# A nanobody against a bacterial cupin

The target is a bacterial cupin, or possibly one domain of it, from a family known for its barrel of β-strands.

Target sequence: MDATSTIFEDNDRVRVTEWRFEPGEETGWHRHELDYTVVPISTGTLTIVDRSGTETLNHMSDGIPYFRYAGAEHNVINRSDSELAFIEIEII

The site lies near the target's N-terminus, mainly on strand residues Thr4 through Asp10, along with Val16, Glu18 and Arg20. It offers exposed backbone, small polar groups, several charges and a hydrophobic patch around Phe8.

Starting nanobody: QVQLAETGGGLVQPGGARTLSCAASESDLRYYKVGWYRQAPGKPRELVAEISPLGRTTYGDSLKGRFTISRDNAANTVNLQMNNLAPEDTALYYCNARIYRNREGYDYWGQGTQVTVSS

Predicted starting complex, target first:
């Protein structure tokens, strides 16, 4: 089941996307081509699966942002029992 | 499936003002880029104003200053305030809602509301 992505802004400076995950939903495999900041709008833990199949946990706290450089290639999965959501701001 | 309803059209005197409202049922407009377009007889449809989910606005040429688009998320409406209306503003005004969701673009139109500025 695919998570819901909605683009709020896409211009020559930034791309702003909301991601929402019902329990069991996932982004699907993707590579980040741009640097990005994530602003969680819920609190909870997402499972990150990398190219080797290694799983790590990414705990989000509502309103506490974090930054990542381009290059990550993974799938992001909500294995919790609650809806999780964040805003992703990609820098062009 | 987004159903858009335009209200606020009608006959207006030159120099007058009017507010158009675009409302949606069963869809939350805060996720949409919403725009007002207009079409006069024999002319192509043209952008009047649009507002993004983040509140960024764009106006058709020469319309900024007279026309103001705004979003009211609590009412689930997008409104177009039109001031200092002139006969050349006579047109059918359409609401458009556009979303890019799950890697796909979707585009919805209302039926339009007529604004007629008497000469």
């Amino acid at each position: 089941m695919d998570a819901t992505s909605t683009i709020f802004e896409d211009n020559d400076r930034v791309r702003v996307t909301e991601w929402r995950f019902e329990p069991g939903e996932e982004t699907g495999w993707h590579r980040h081509e741009l640097d990005y900041t994530v602003v969680p709008i819920s609190t909870g833990t997402l499972t990150i699966v990398d190219r080797s199949g290694t799983e790590t946990l990414n705990h989000m706290s509502d309103g506490i942002p974090y930054f990542r450089y381009a290059g990550a290639e993974h799938n992001v999965i909500n294995r919790s029992d609650s809806e999780l959501a964040f805003i992703e701001i990609e820098i062009i | 499936q987004v159903q858009l309803a335009e209200t606020g059209g009608g006959l207006v005197q030159p120099g007058g003002a009017r507010t158009l409202s675009c409302a949606a049922s069963e869809s939350d407009l805060r996720y949409y880029k919403v725009g007002w377009y207009r079409q006069a007889p024999g002319k192509p449809r043209e952008l009047v104003a649009e507002i993004s989910p983040l509140g960024r606005t764009t106006y058709g040429d020469s319309l900024k200053g007279r026309f103001t688009i705004s979003r009211d998320n609590a009412a689930n409406t997008v409104n177009l305030q039109m001031n200092n209306l002139a006969p050349e503003d006579t047109a059918l005004y359409y609401c458009n809602a556009r979303i890019y969701r799950n890697r796909e673009g979707y585009d919805y139109w209302g039926q339009g509301t007529q604004v007629t500025v008497s000469s």

Numbering is sequential along each chain, with no antibody scheme applied. Every residue discussed up to number 20 is the target's, and every residue from 30 onward is the binder's. All structures here are predicted, and the binding outcomes are computed from them rather than measured.

At the start, the binder's CDR1 lays Tyr31 against target Thr6, Phe8 and Glu18. CDR2 covers Phe8 with Pro53 and Leu54, and pairs Arg56 with Glu9. CDR3 runs along target Thr4 to Ile7, hydrogen bonding backbone to backbone. Each candidate is built from the current lead, initially this design, and compared with it.

## The acidic pair, Glu9 and Asp10

Candidate 1, Leu54Ile + Tyr100Arg, is predicted to bind better. In CDR3, Arg100 keeps the tyrosine's backbone hydrogen bond and side-chain contact with target Ile7, and adds a salt bridge to Asp10. Arginine suits this spot because its long stem can lie against a hydrophobic residue while its tip reaches an acid. In CDR2, Ile54 touches Phe8, Glu9 and Val16 just as leucine did, and nearby Ser52 gains a hydrogen bond to Glu9. The new polar contacts plausibly explain the gain, though neither substitution is isolated. Both are carried forward.

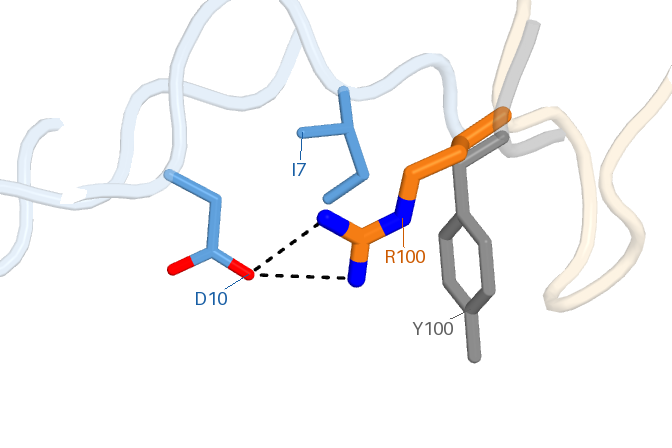
Tyr100Arg beside target Ile7 and Asp10, with the old side chain in gray, the new one in orange and target residues in blue. These views use one predicted model apiece and draw its polar contacts as dashes; the text follows the consensus of the predictions, so the two can differ.

With candidate 2, Ser52Thr + Gly105Glu, predicted binding is improved. Thr52 in CDR2 preserves the hydrogen bond to target Glu9 and now also rests against that residue, as its extra methyl group might allow. Position 105 in CDR3 has no consistent contact with the target before or after, so any contribution from it is unexplained. This becomes the current lead.

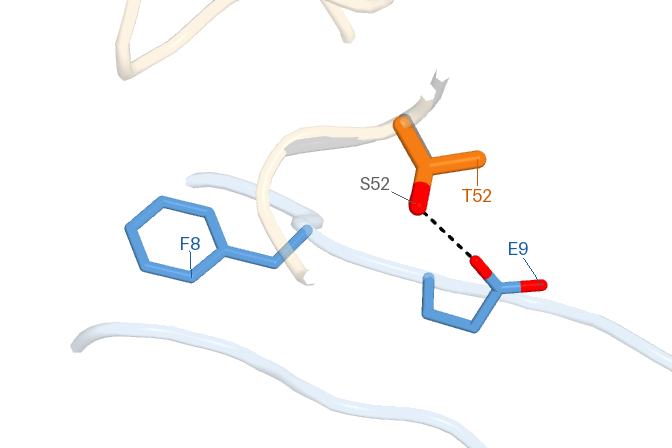
Ser52Thr near target Phe8 and Glu9.

## Phe8 and its neighbors

Candidate 3, Tyr31Ser + Ile54Phe, ranks far worse. In the lead, Tyr31 and Ile54 both contact target Phe8, but here the model cannot place the nanobody with confidence. Serine may leave too little side chain to cover the ring, while phenylalanine may crowd the space beside Val16. The lead is unchanged.

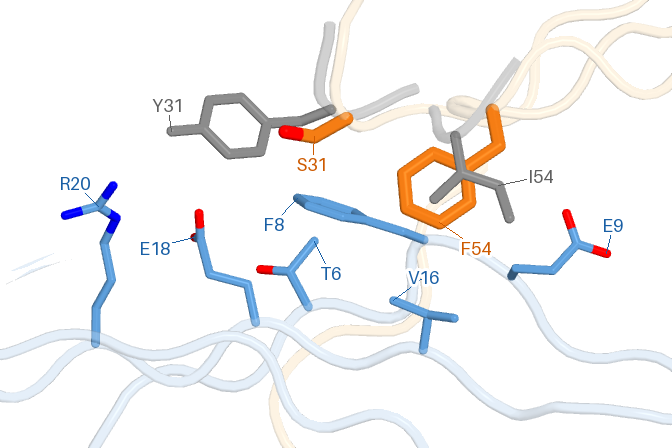
Ile54Phe and Tyr31Ser with target Thr6, Phe8, Glu9, Val16, Glu18 and Arg20.

Tyr31Phe + Ile54Leu + Arg100Tyr, candidate 4, is predicted to bind much worse. Phe31 and Leu54 retain their predecessors' contacts around target Phe8. Tyr100 still holds Ile7 but, being neutral, gives up the salt bridge to Asp10, and it no longer touches that residue. This is the visible loss, although the other two substitutions may share the cost. None is kept.

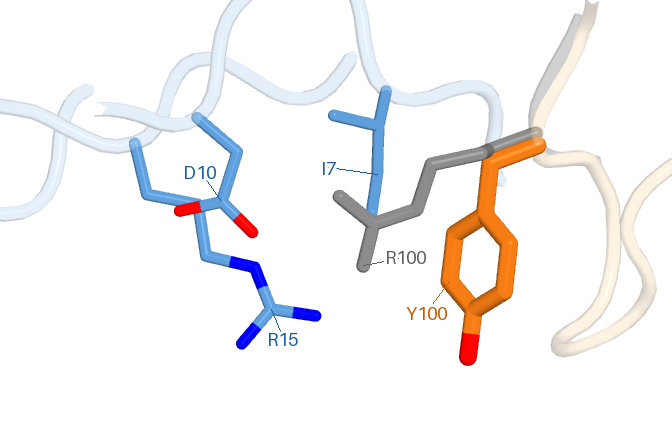
Arg100Tyr with target Ile7, Asp10 and Arg15.

Candidate 5, Ile54Ser + Arg56Phe + Arg100Tyr, is predicted to destabilize the complex greatly and is discarded. No reliable arrangement of the two proteins emerges. The substitutions remove the arginines that paired with target Glu9 and Asp10 and shrink the side chain covering Phe8 and Val16, so both charge pairing and hydrophobic burial probably suffer.

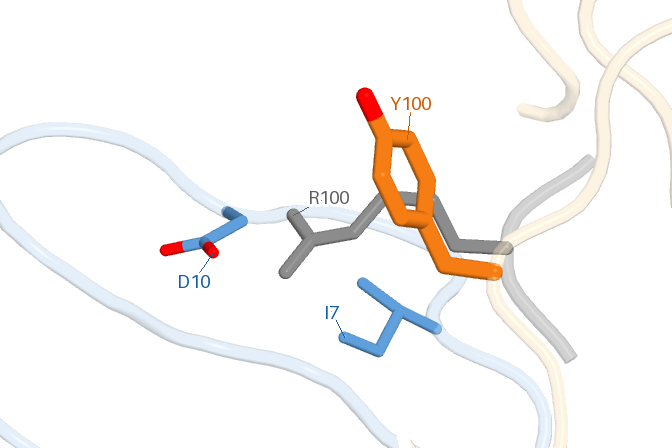
Arg100Tyr beside target Ile7 and Asp10.

For candidate 6, Tyr31Phe + Ile54Leu, predicted binding is sharply reduced. Phe31 still meets target Phe8, Leu54 still meets Phe8, Glu9 and Val16, and the binder's Asn102 even gains a backbone hydrogen bond to Ser5. The contacts do not explain the drop. These two conservative changes are costly even with Arg100 present, so the result for candidate 4 cannot be assigned to the lost salt bridge alone. The lead stands.

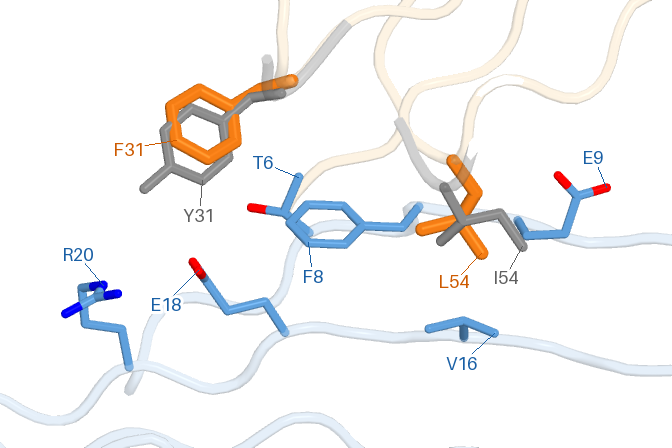
Ile54Leu and Tyr31Phe among target Thr6, Phe8, Glu9, Val16, Glu18 and Arg20.

## The two ends of the strand, Ser5 and Glu9

Candidate 7, Arg56Asn + Asn102Asp, ranks worse. Asn56 in CDR2 stays against target Glu9, but a neutral hydrogen bond replaces the salt bridge, and the binder's Ile54 loses touch with Val16. In CDR3, Asp102 keeps the bonds to the backbone of Ser5 and adds another hydrogen bond to that residue. The addition apparently does not offset the losses, and a new negative charge may itself be unwelcome at an acidic site. Neither substitution is retained.

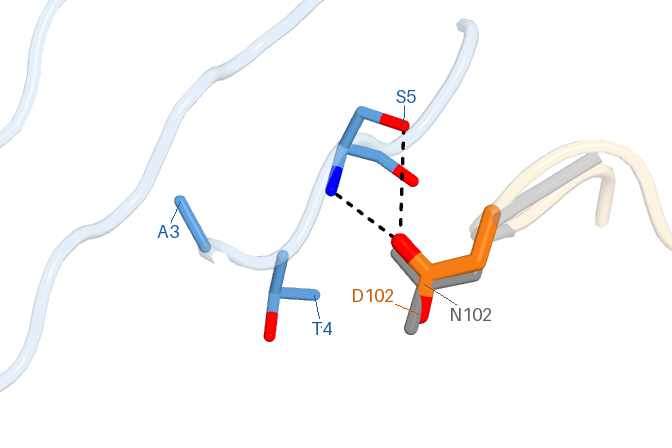
Asn102Asp beside target Ala3, Thr4 and Ser5.

Candidate 8, Tyr31Leu + Asn102Tyr, is predicted to diminish binding severely and is dropped. Its position on the target is too uncertain to read contacts from. In the lead, Tyr31 touches target Phe8, and Asn102 bonds to the backbone of Ser5 through both its main chain and its small amide. A bulky tyrosine may be unable to reproduce that close fit, but this pair alone cannot tell us which substitution is responsible.

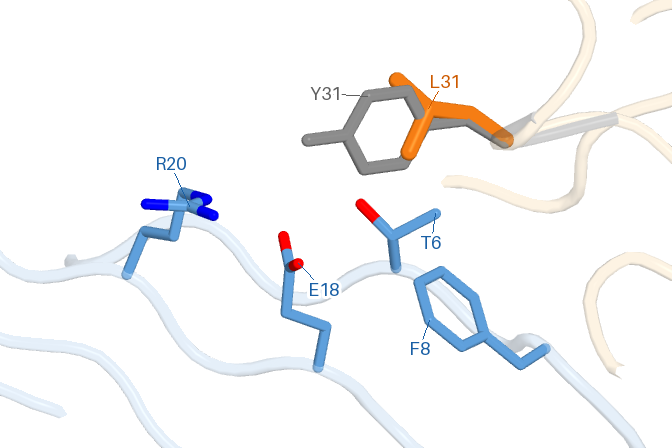
Tyr31Leu, overlaid on the earlier design's pose, with target Thr6, Phe8, Glu18 and Arg20.

Ile54Leu + Arg56Gly, candidate 9, is predicted to bind worse. Leu54 keeps the same three target partners, but glycine has no side chain to offer Glu9, and the salt bridge disappears. The binder's Thr52 also stops resting against Glu9, and Arg100 against Asp10, while Asn102 gains a backbone hydrogen bond to Ser5. Together with candidate 7, this suggests that Arg56 helps seat this end of the interface. The lead stays as it is.

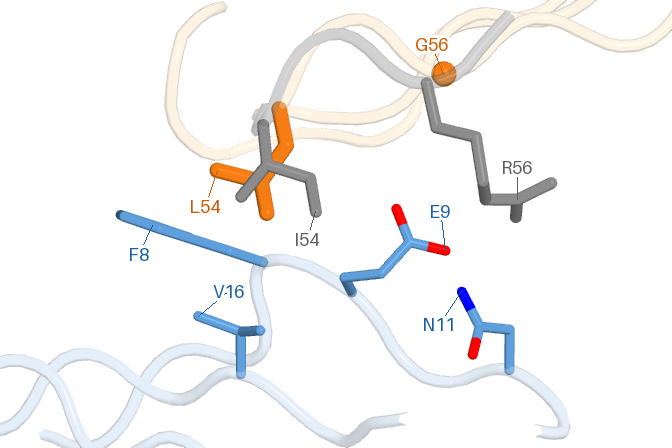
Ile54Leu and Arg56Gly near target Phe8, Glu9, Asn11 and Val16.

## CDR3 along Thr4 to Ile7

Candidate 10, Pro53Ser + Arg101Leu, ranks much worse, and the prediction settles on no dependable binding mode. In the lead, Pro53 in CDR2 lies against target Phe8, while Arg101 in CDR3 touches Thr4 and hydrogen bonds to Thr6. Serine gives up proline's rigid, nonpolar ring, and a leucine side chain cannot form hydrogen bonds. Either loss could matter, and both substitutions are left behind.

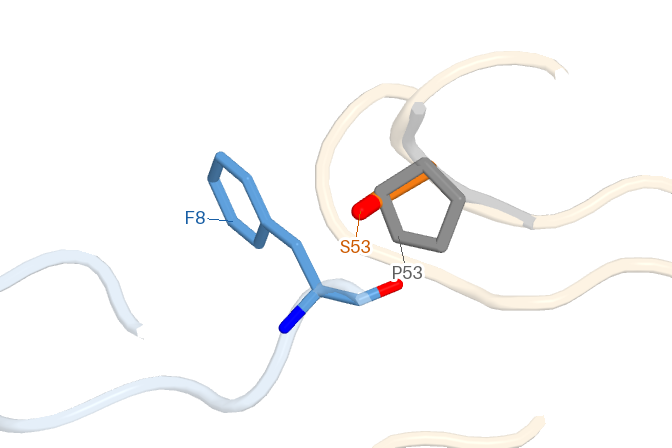
Pro53Ser, superimposed on the earlier design's pose, beside target Phe8.

Predicted binding is also greatly reduced for candidate 11, Ile99Leu + Arg101Ser. The lead flanks target Thr6 with these two CDR3 residues, but the variant cannot be docked convincingly. Serine is polar yet probably too short to span Thr4 and Thr6 as arginine does, and leucine alters the shape next to Thr6. The lead is retained.

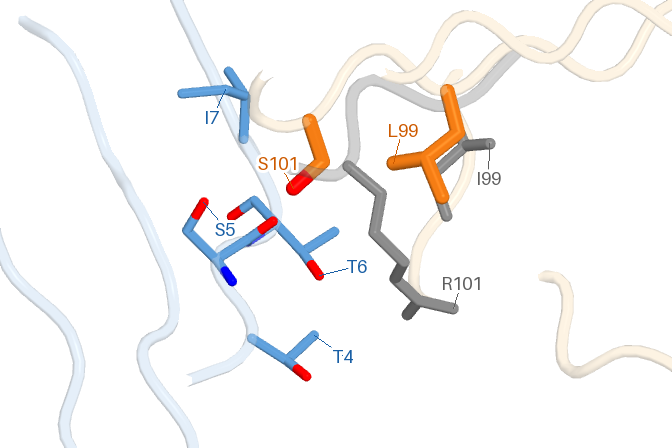
Arg101Ser and Ile99Leu, laid onto the earlier design's pose, along target Thr4 to Ile7.

Candidate 12, Arg100Ser + Arg101Lys + Asn102Ser, is predicted to bind far worse and is set aside. Its placement is again uncertain. These three CDR3 residues normally follow the target strand from Thr4 to Ile7 and reach Asp10. Although serine has the same backbone groups, the result suggests that backbone pairing needs suitable side chains to support it.

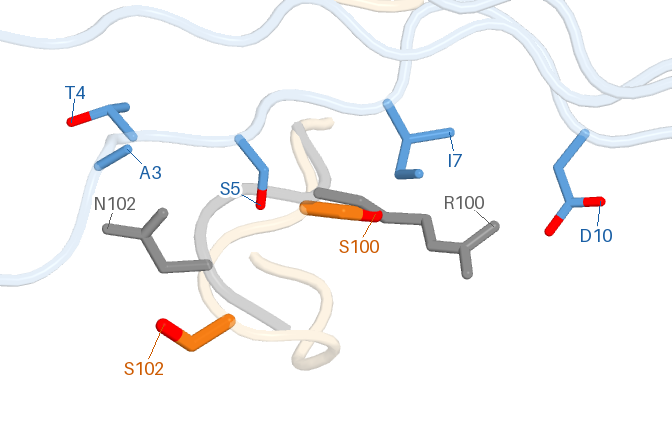
Asn102Ser and Arg100Ser, overlaid on the earlier design's pose, with target Ala3, Thr4, Ser5, Ile7 and Asp10.

Candidate 13, Tyr31Leu + Ile99Leu + Arg101Gln, is predicted to boost binding. Leu31 in CDR1 contacts target Thr6 as well as Phe8, and its neighbor Arg30 gains a salt bridge to Glu18, perhaps because the smaller side chain makes room. Gln101 preserves the contact with Thr4 and the hydrogen bond to Thr6, so that job needs no positive charge. Leu99 only grazes Thr6. The credit cannot be divided, and all three substitutions enter the current lead.

Leu31 and Leu99 also appeared in candidates 8 and 11. Their presence here points to Asn102Tyr and Arg101Ser as the likelier causes of those results, although context may matter.

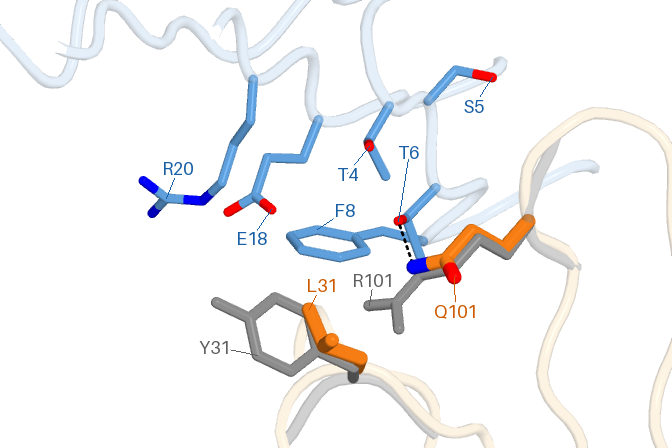
Tyr31Leu and Arg101Gln with target Thr4, Ser5, Thr6, Phe8, Glu18 and Arg20.

## CDR2 and CDR3 across the site

Ile54Phe + Arg56Ile + Arg100Tyr, candidate 14, ranks far below the new lead and is not kept. The model finds no trustworthy complex. As in candidate 5, target Glu9 and Asp10 both lose their arginine partners, and as in candidate 3, a large ring replaces Ile54 beside Phe8. Added hydrophobic bulk seems a poor exchange for matched charge and shape.

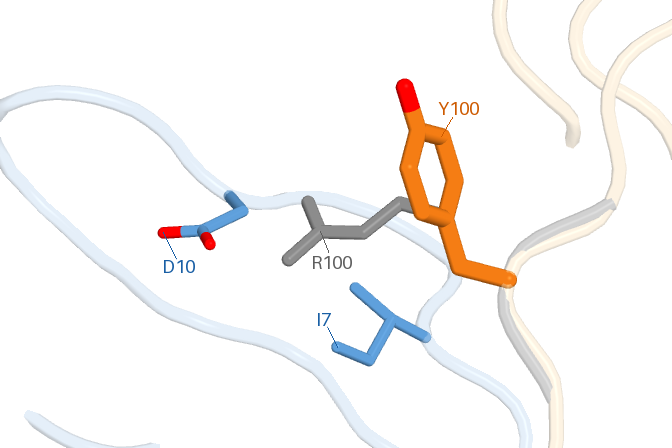
Arg100Tyr next to target Ile7 and Asp10.

Candidate 15, Thr52Ser + Gln101Arg, is predicted to destabilize the complex markedly. Ser52 keeps the hydrogen bond to target Glu9 but loses threonine's close packing. Arg101 touches Thr4 without bonding to Thr6, while Asn102 gains a hydrogen bond to Ser5. Arginine did make the Thr6 bond in earlier leads, so its fit appears to depend on its neighbors. The lead keeps Thr52 and Gln101.

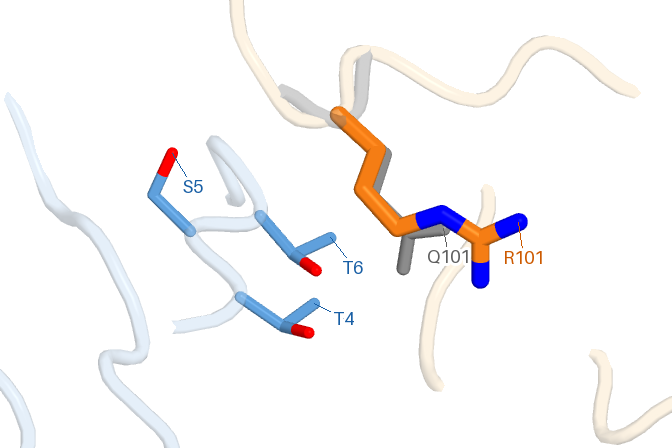
Gln101Arg along target Thr4, Ser5 and Thr6.

Candidate 16, Pro53Ala + Ile54Glu, is predicted to bind much worse, with no well-defined position on the target. Both original CDR2 residues cover target Phe8. Alanine offers less surface, and glutamate would put a negative charge against a hydrophobic patch and next to Glu9, a likely mismatch on both counts. The pair is rejected.

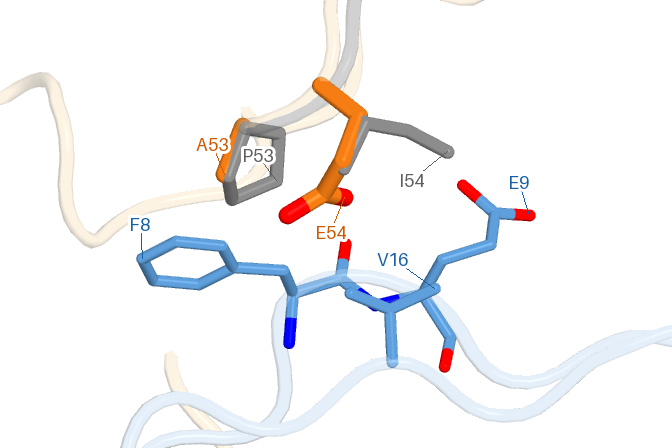
Ile54Glu and Pro53Ala, superimposed on the earlier design's pose, with target Phe8, Glu9 and Val16.

With candidate 17, Leu99Ser + Arg100Glu, predicted binding is greatly reduced. Ser99, like leucine, only brushes target Thr6. Glu100 keeps the backbone bond and contact with Ile7 but loses Asp10, which it would be expected to repel. The nanobody shifts, taking Arg30 away from Glu18 and Arg20, and Gln101 away from Thr4. Charge reversal is the likelier cause, and the lead is unchanged.

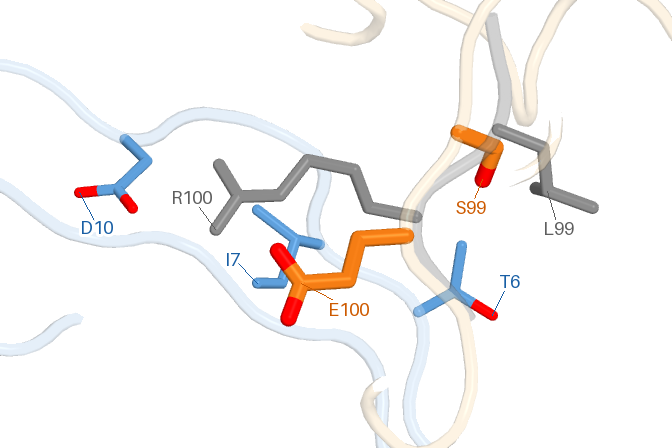
Arg100Glu and Leu99Ser with target Thr6, Ile7 and Asp10.

Candidate 18, Pro53Leu + Ile54Thr, ranks far worse and yields no credible docking. Leucine is nonpolar but lacks the ring that proline sets against target Phe8. Threonine branches like isoleucine but is smaller and brings a hydroxyl to the patch at Phe8 and Val16. This part of CDR2 seems to need both a close fit and a nonpolar surface, so the lead stands.

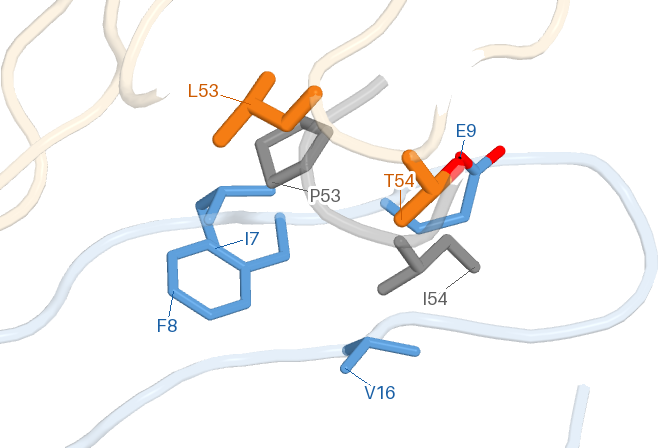
Ile54Thr and Pro53Leu near target Ile7, Phe8, Glu9 and Val16.

## What the target asks of a binder

The best design is candidate 13, which ranks far better than the start and has a confidently predicted interface. It carries Tyr31Leu + Ser52Thr + Leu54Ile + Ile99Leu + Tyr100Arg + Arg101Gln + Gly105Glu.

Final sequence: QVQLAETGGGLVQPGGARTLSCAASESDLRLYKVGWYRQAPGKPRELVAEITPIGRTTYGDSLKGRFTISRDNAANTVNLQMNNLAPEDTALYYCNARLRQNREEYDYWGQGTQVTVSS

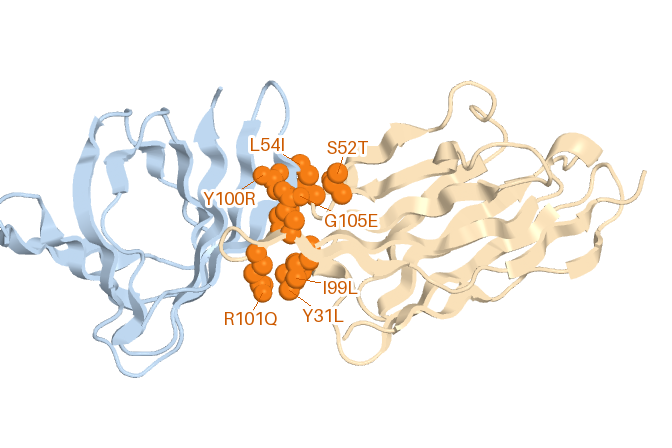
The whole final complex, with the target in pale blue, the binder in pale orange and side chains that differ from the start as orange spheres.

The predictions favor compact nonpolar side chains around target Phe8, supplied here by Leu31, Pro53 and Ile54. They favor arginines facing the target's acids: Arg56 for Glu9 and Arg100 for Asp10, with Thr52 adding a hydrogen bond and packing at Glu9. Arg30 pairs with Glu18, though it also sits near the like-charged Arg20.

Along the target strand, the favored design pairs binder positions 100 and 102 with the backbones of Ile7 and Ser5. A polar side chain at 101 long enough to reach Thr4 and Thr6, here glutamine, and a small amide at 102 complete the fit. Positions 99 and 105 show little direct role.

Because every candidate combines substitutions, these preferences remain inferences. The predictions argue against removing the arginines at 56 and 100, placing acids at 54 or 100, replacing Pro53, shortening 101 to serine, or putting aromatic rings at 54 or 102. Around Phe8, even conservative substitutions can carry a large predicted cost.